A Helical Minibinder Against a Knr4/Smi1-like Protein

A phenylalanine at the very end of the chain marked one edge of the site on this target, a Knr4/Smi1-like domain-containing protein from Chryseobacterium. The binder had 65 residues in three helices, of which the first two faced the target. All structures and verdicts on binding came from prediction, with no measurement behind them.

Target sequence: MTIEYMTAVKDNLKINNFINRGFSEEKIQKIESEYNKGNKFPKAFREFLYLAGDFNNFGFDDIEGILKLQELAKEELEITGAKIERPFFAFHQLSGCEYFTFIYLDENTADPKTYICSPYYKSTPGEEFIKYNGFTFTALVNESIHRVKNNIPF

Starting binder: MTLRERRERIYRRVLERMRRNGPERAEYLLREEHAFQRPISKREGLDPEEEKRRLSRYVRERINE

Backbone model:
């Protein structure tokens, strides 16, 4: 797979004692079949899976955690009566999935914007249920690598 | 759902995530969790330092089990 977006992941195979592990293209295609109706994920996200999908050294969950996160996110949306009307894929969480970070799967872009969903803010005045995270997926990964390398918490 | 039930869910899910990552990496991720939770605790009228200690203790006592 040609790496166009996840160059920082490629260049940081090891951070401290943690070594990234990726998936084969066949494994990525199986995930796309199950979670994106057989359509390809955005190129930047496919590169992340290829380089670090099985284990990443920059603070995202491994694939089992990411796939479980899809279930947790749907559960929190149902509990709060909230909906995300577009196809989405979550990849990071805080506070037991009361806040999760996701991309939309229908933007037809190689490096999508990342968004934060806060399901419990659906009915909370002055708070945003969904907001732009301020980063594209690549930019967010680059920031995460920077923080881990420099021991900077978010 | 009650506030107690919601907190117990959060704690279990945070613990499960920390176990997957192992104890060394979990300490880094807990710092991220605390930094994120601090303003939320203040908004809810809770003591952010006590909430931080409670979650940290819960995870540390159980992470190797």
């Amino acid at each position: 797979m040609t790496i166009e977006y996840m160059t920082a992941v490629k260049d940081n195979l090891k951070i401290n004692n943690f070594i990234n592990r990726g998936f084969s293209e066949e494994k990525i295609q199986k995930i796309e079949s199950e979670y994106n109706k057989g359509n390809k994920f955005p190129k930047a996200f496919r590169e992340f899976l290829y380089l670090a999908g099985d284990f990443n050294n920059f603070g995202f969950d491994d694939i089992e955690g990411i796939l479980k996160l899809q279930e947790l996110a749907k559960e929190e949306l149902e509990i709060t009566g909230a909906k995300i009307e577009r196809p989405f894929f979550a990849f990071h969480q805080l506070s037991g999935c009361e806040y999760f970070t996701f991309i939309y799967l229908d933007e037809n872009t190689a490096d999508p914007k990342t968004y934060i969903c806060s399901p419990y803010y659906k009915s909370t005045p002055g708070e945003e249920f969904i907001k732009y995270n301020g980063f594209t997926f690549t930019a967010l990964v680059n920031e995460s690598i920077h923080r881990v390398k420099n021991n900077i918490p978010f | 759902m009650t506030l107690r039930e919601r907190r117990e869910r959060i704690y279990r899910r945070v613990l499960e995530r920390m176990r997957r990552n192992g104890p060394e990496r979990a300490e880094y991720l807990l710092r991220e969790e605390h930094a994120f939770q601090r303003p939320i605790s203040k908004r809810e009228g809770l003591d952010p330092e006590e909430e931080k200690r409670r979650l940290s203790r819960y995870v540390r006592e159980r992470i190797n089990e």

Each candidate carried mutations to the baseline, the best binder up to that point, and was compared with it.

1. The first candidate combined p.Arg9Glu and p.Arg17Gln in helix 1. Arg9 had formed a salt bridge with target Glu76, and Arg17 another with target Asp61, besides contacting Gly59 and Gln93. The pair was far inferior by the score. No reliable pose emerged, plausibly because two attractions to an acidic surface were gone.

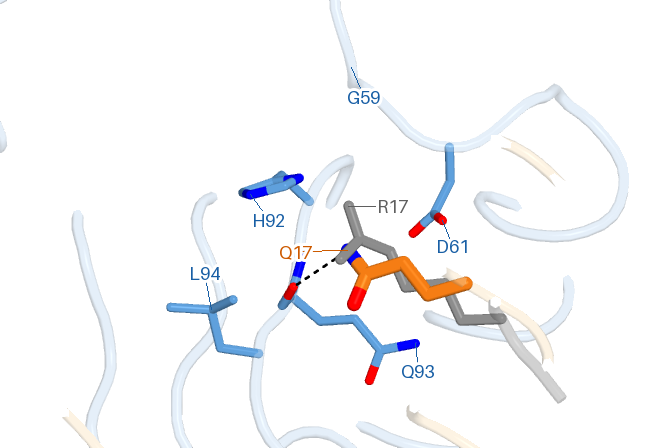
Binder p.Arg17Gln near target Gly59, Asp61 and Gln93, with the old side chain gray, the new one orange and target residues blue. In every panel, a dashed line is a polar contact in that particular model; the discussion ignores those that don't recur across predictions.

2. Mutations p.Arg6Met and p.Arg20Ser replaced helix 1 arginines that had paired with target Glu98 and Asp61, respectively; Arg6 had also rested against target Tyr120. By the score, the candidate was far inferior. It could not be placed confidently, and neither neutral replacement could have supplied a salt bridge.

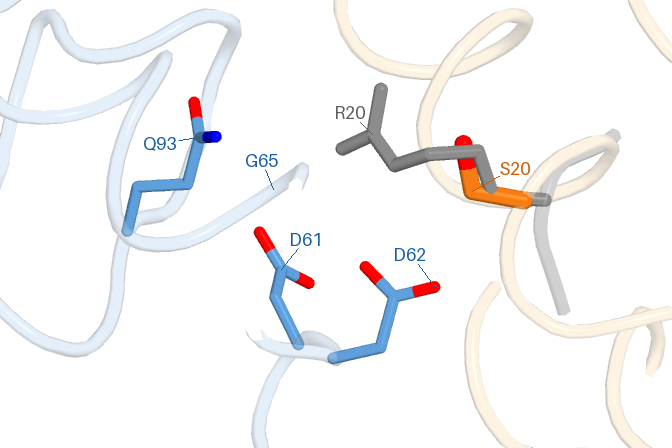
Binder p.Arg20Ser, laid onto the baseline pose, near target Asp61 and Asp62.

3. In helix 2, p.Phe36Tyr altered a ring lying against target Leu94 and Tyr99, while p.Asn64Arg changed a helix 3 residue with no lasting contact. This candidate was superior by the score and became the baseline. Tyr36 kept both neighbors and added target Ser95, whereas Arg64 made no steady contact. Either the added packing or the extra positive charge may have helped.

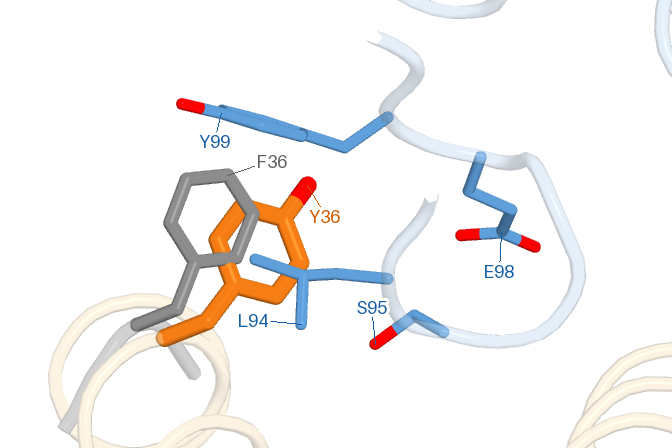
Binder p.Phe36Tyr beside target Leu94, Ser95 and Tyr99.

4. The single mutation p.Glu24Ile changed a helix 2 residue that had leaned on target Phe18. It proved inferior by the score. Isoleucine only grazed the ring, suggesting that its shorter, branched shape fitted less well despite being more hydrophobic.

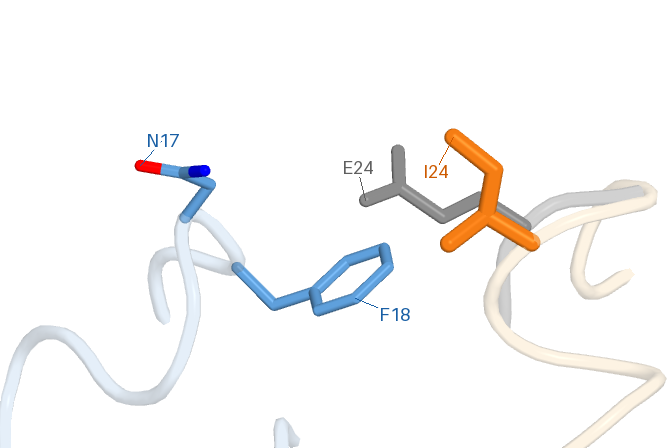
Binder p.Glu24Ile near target Asn17 and Phe18.

5. Helix 2 received p.Glu24Ser, p.Tyr28Ile, p.Glu33Tyr and p.Ala35Val. On the target, Glu24 had touched Phe18, Tyr28 had packed against Val148, Glu33 had hydrogen-bonded to Ser95, and Ala35 had brushed Phe154. The result was far inferior by the score. With no dependable pose, the loss could not be traced to any one mutation.

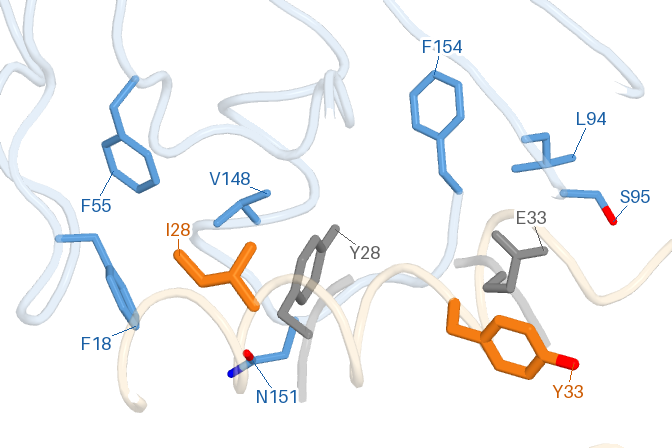
Binder p.Tyr28Ile and p.Glu33Tyr, with target Leu94, Ser95, Val148 and Phe154.

6. Mutation p.Arg31Gln removed a helix 2 arginine that had hydrogen-bonded to the side chain and backbone of target Asn151. Superior by the score, it was carried forward. Gln31 lay against the terminal Phe154 instead, and binder Arg6 regained packing on target Glu98. The shorter, neutral side chain may have let the helices settle better.

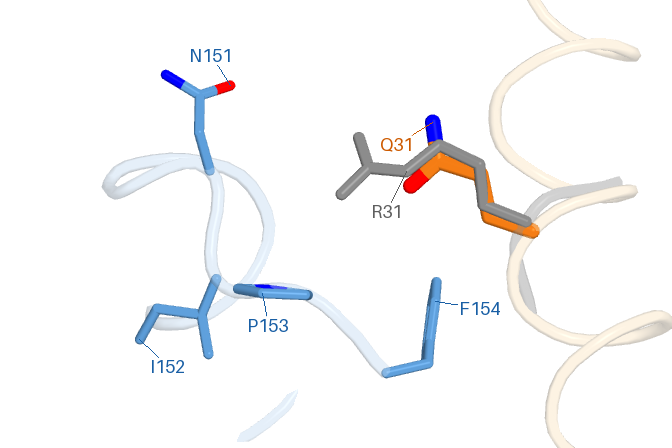
Binder p.Arg31Gln beside target Asn151 and Phe154.

7. Next came p.Arg6Ser and p.Arg25Asn. Arg6 had engaged target Glu98 and Tyr120, and Arg25, in helix 2, had contacted target Phe18, Phe55, Asn56 and Asn57. The candidate was far inferior by the score. Ser6 had no steady partner and Asn25 retained only Phe18, so both were probably too short to reach as the arginines had.

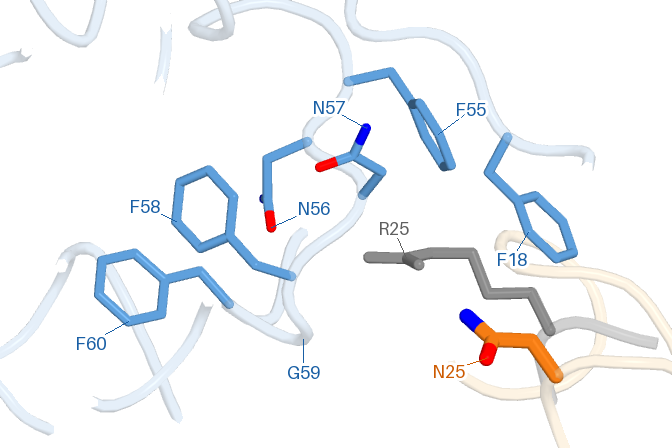
Binder p.Arg25Asn near target Phe18, Phe55, Asn56 and Asn57.

8. The reversion p.Gln31Arg, at the residue lying on target Phe154, was joined by p.Ser41Tyr, at a helix 2 position without steady contact. Together they were far inferior by the score. Arg31 returned to target Asn151 and touched Pro153, binder Tyr28 lost Phe154, and Tyr41 found no partner. Poorer coverage of the terminal ring may have contributed, though the effect of Tyr41 was not isolated.

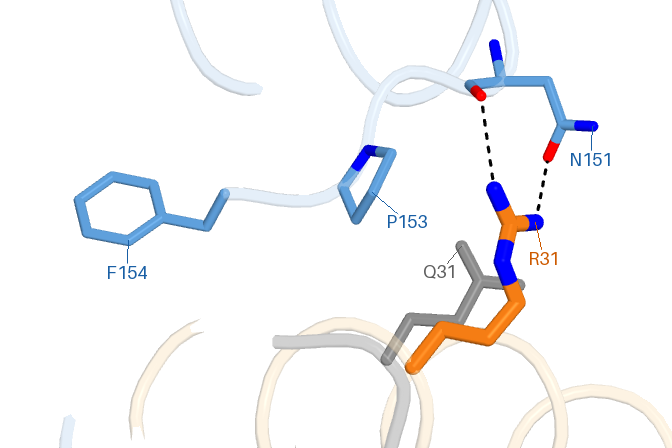
Binder p.Gln31Arg with target Asn151, Pro153 and Phe154.

9. Mutations p.Glu24Asp and p.Tyr28Glu affected the residue touching target Phe18 and the ring packed against target Val148 and Phe154. The score marked this candidate as far inferior. Its pose was unresolved; a carboxylate presumably made a poor substitute for an aromatic ring among nonpolar neighbors.

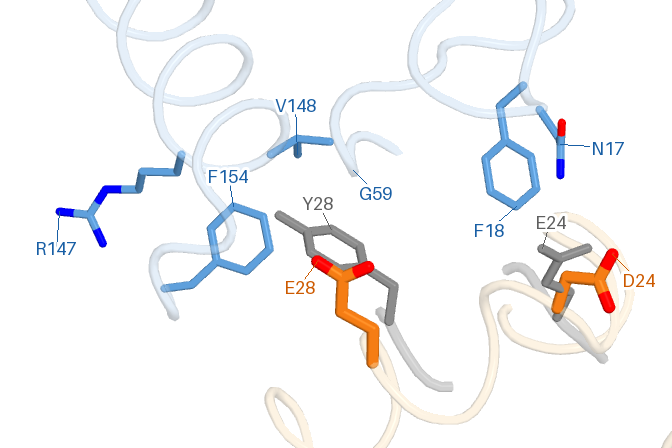
Binder p.Tyr28Glu and p.Glu24Asp, with target Phe18, Val148 and Phe154.

10. Here p.Arg17Gln stood alone, replacing the arginine that had paired with target Asp61 and packed against Gln93. It was far inferior by the score. Gln17 hydrogen-bonded to Gln93 and touched target Ile63, but the salt bridge vanished and several helix 2 contacts slipped. A neutral hydrogen bond apparently could not stand in for the charge.

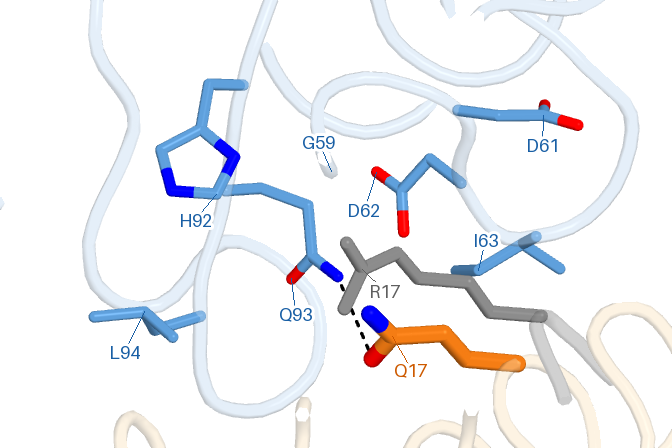
Binder p.Arg17Gln near target Asp61, Ile63 and Gln93.

11. This candidate carried p.Arg4Glu, p.Arg17Lys, p.Arg25Met and p.Gln31Arg. Arg4 had no steady partner; on the target, Arg17 had met Asp61 and Gln93, Arg25 had met Phe18 and residues 55 to 57, and Gln31 had met Phe154. It was comparable by the score, and the baseline stayed. Lys17 formed a salt bridge with target Asp62, suggesting that either basic residue could serve there. Met25 kept only Phe18 and Arg31 returned to Asn151. Binder Glu24 and Tyr28 lost Phe18 and Phe154, so neither contact appeared indispensable.

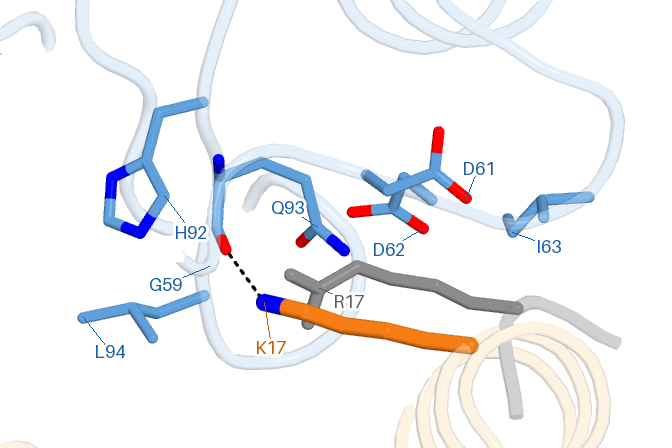
Binder p.Arg17Lys near target Asp61, Asp62 and Gln93.

12. Mutation p.Met1Tyr changed a terminal residue that had skimmed target Ile79 and Tyr120, and p.Arg6Met changed the partner of target Glu98 and Tyr120. By the score, the combination was far inferior. Tyr1 made no lasting contact and Met6 scarcely reached either neighbor, hinting that length without charge was insufficient at position 6.

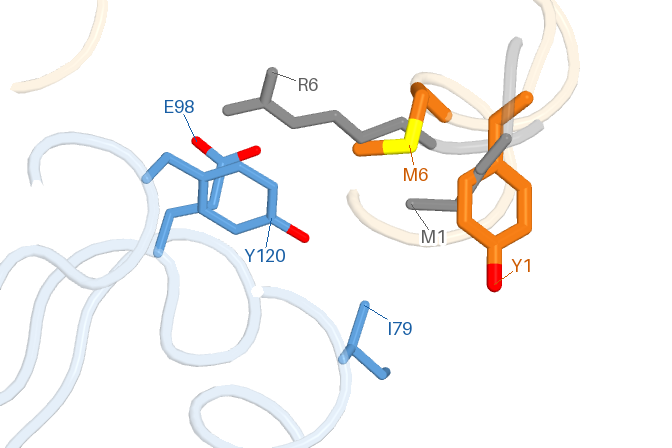
Binder p.Arg6Met and p.Met1Tyr, with target Ile79, Glu98 and Tyr120.

13. Helix 1 took p.Arg6Gln, p.Arg9Glu, p.Arg17Glu and p.Arg20Lys. The first three arginines had paired with target Glu98, Glu76 and Asp61, respectively, while Arg20 had rested on target Glu64. The outcome was far inferior by the score. No convincing pose was found, consistent with turning acidic side chains toward an acidic surface.

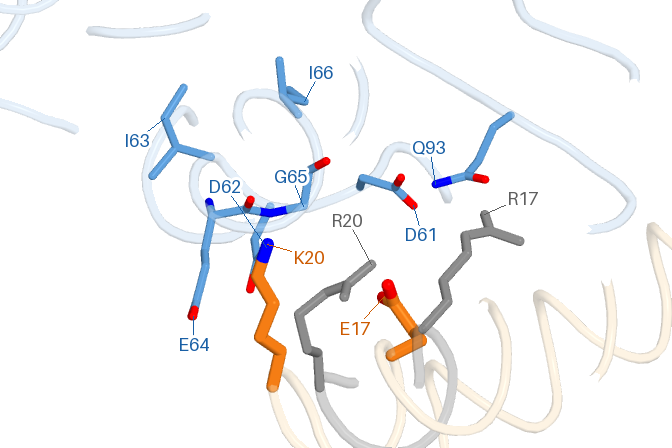
Binder p.Arg17Glu and p.Arg20Lys, laid onto the baseline pose, near target Asp61, Asp62 and Glu64.

14. Mutation p.Arg43Gln replaced a helix 2 residue in only glancing contact with target Tyr121. The score was essentially unchanged, and the mutation was not kept. Gln43 had no steady partner, suggesting that this edge of the interface contributed little.

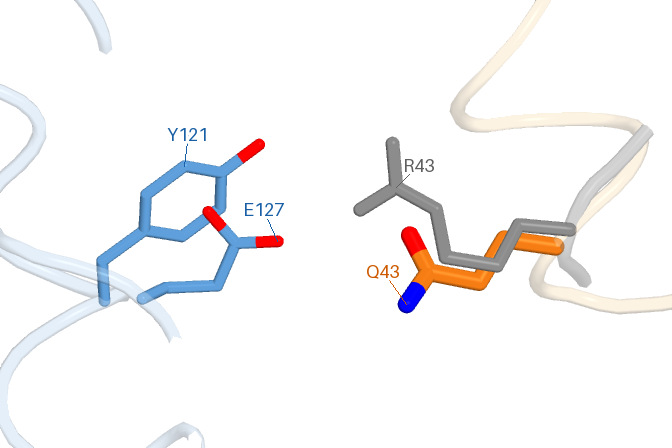
Binder p.Arg43Gln near target Tyr121 and Glu127.

15. With p.Arg6Glu and p.Glu33Gln, the partner of target Glu98 and Tyr120 changed alongside the residue hydrogen-bonded to the side chain and backbone of target Ser95. This pair was far inferior by the score. Gln33 kept the backbone bond and packed against target Leu94, whereas Glu6 merely brushed Tyr120. Reversing the charge beside Glu98 seemed the likelier cause.

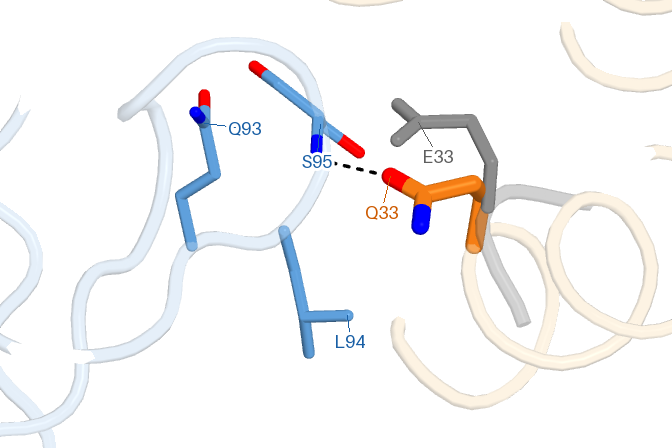
Binder p.Glu33Gln beside target Gln93, Leu94 and Ser95.

16. Mutations p.Leu3Phe, p.His34Glu, p.Ile40Leu and p.Ile63Leu, spread over all three helices, replaced residues without steady target contacts. The candidate was superior by the score and became the baseline. Only Leu40 reached the target, lightly, at Ser95. Elsewhere, binder Asn21 gained a hydrogen bond to target Asp61, and binder Tyr28 and Glu33 gained packing on target Gly59 and Leu94, while a few other contacts were lost. These shifts did not clearly explain the gain.

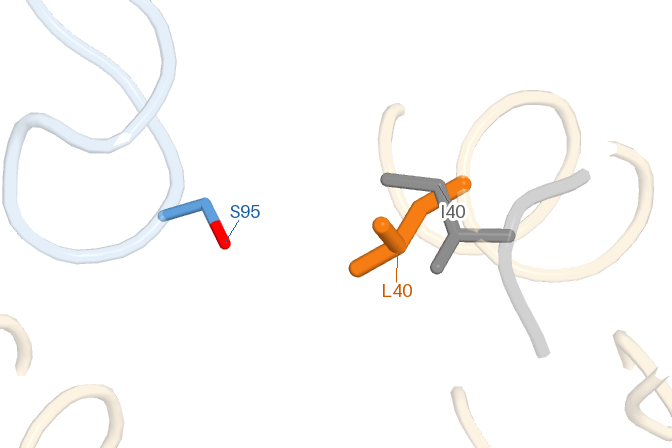
Binder p.Ile40Leu near target Ser95.

Candidate 16, which also inherited the mutations of candidates 3 and 6, was the best overall. It was far superior to the starting binder by the score and had a confidently predicted interface.

Final binder: MTFRERRERIYRRVLERMRRNGPERAEYLLQEEEAYQRPLSKREGLDPEEEKRRLSRYVRERLRE

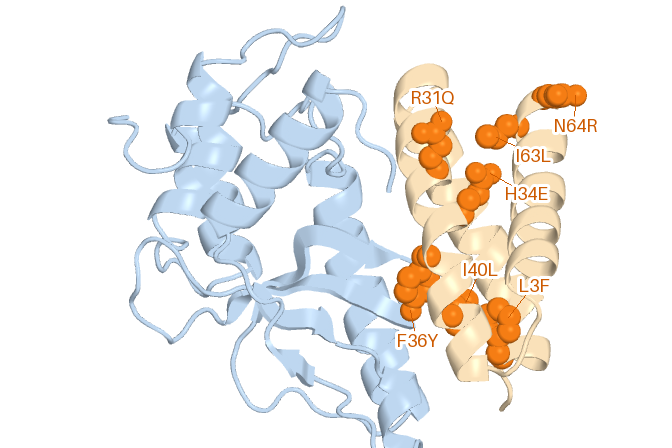
The final complex, with the target pale blue, the binder pale orange and side chains that differ from the start as orange spheres.

The predictions favored a basic helix 1 facing the target's acidic residues: Arg6 at Glu98, Arg9 and Arg13 at Glu76 and its neighbors, and Arg17 and Arg20 at Asp61 and Asp62. The evidence was clearest at position 17, where glutamine alone was costly and lysine was tolerated among other mutations. Every candidate lacking Arg6 was far inferior, although each carried other changes, and Arg13 was never varied.

On helix 2, the predictions favored aromatic packing, with Tyr28 against target Val148 and Phe154 and Tyr36 against target Leu94, Ser95 and Tyr99. They also preferred glutamine at position 31 beside Phe154, preferred glutamate to isoleucine at position 24, and retained a hydrogen bond from position 33 to the Ser95 backbone. Position 43 appeared tolerant. The changes to avoid, for predicted binding, were neutral or acidic replacements at the helix 1 salt bridges and, less certainly, loss of the ring at position 28.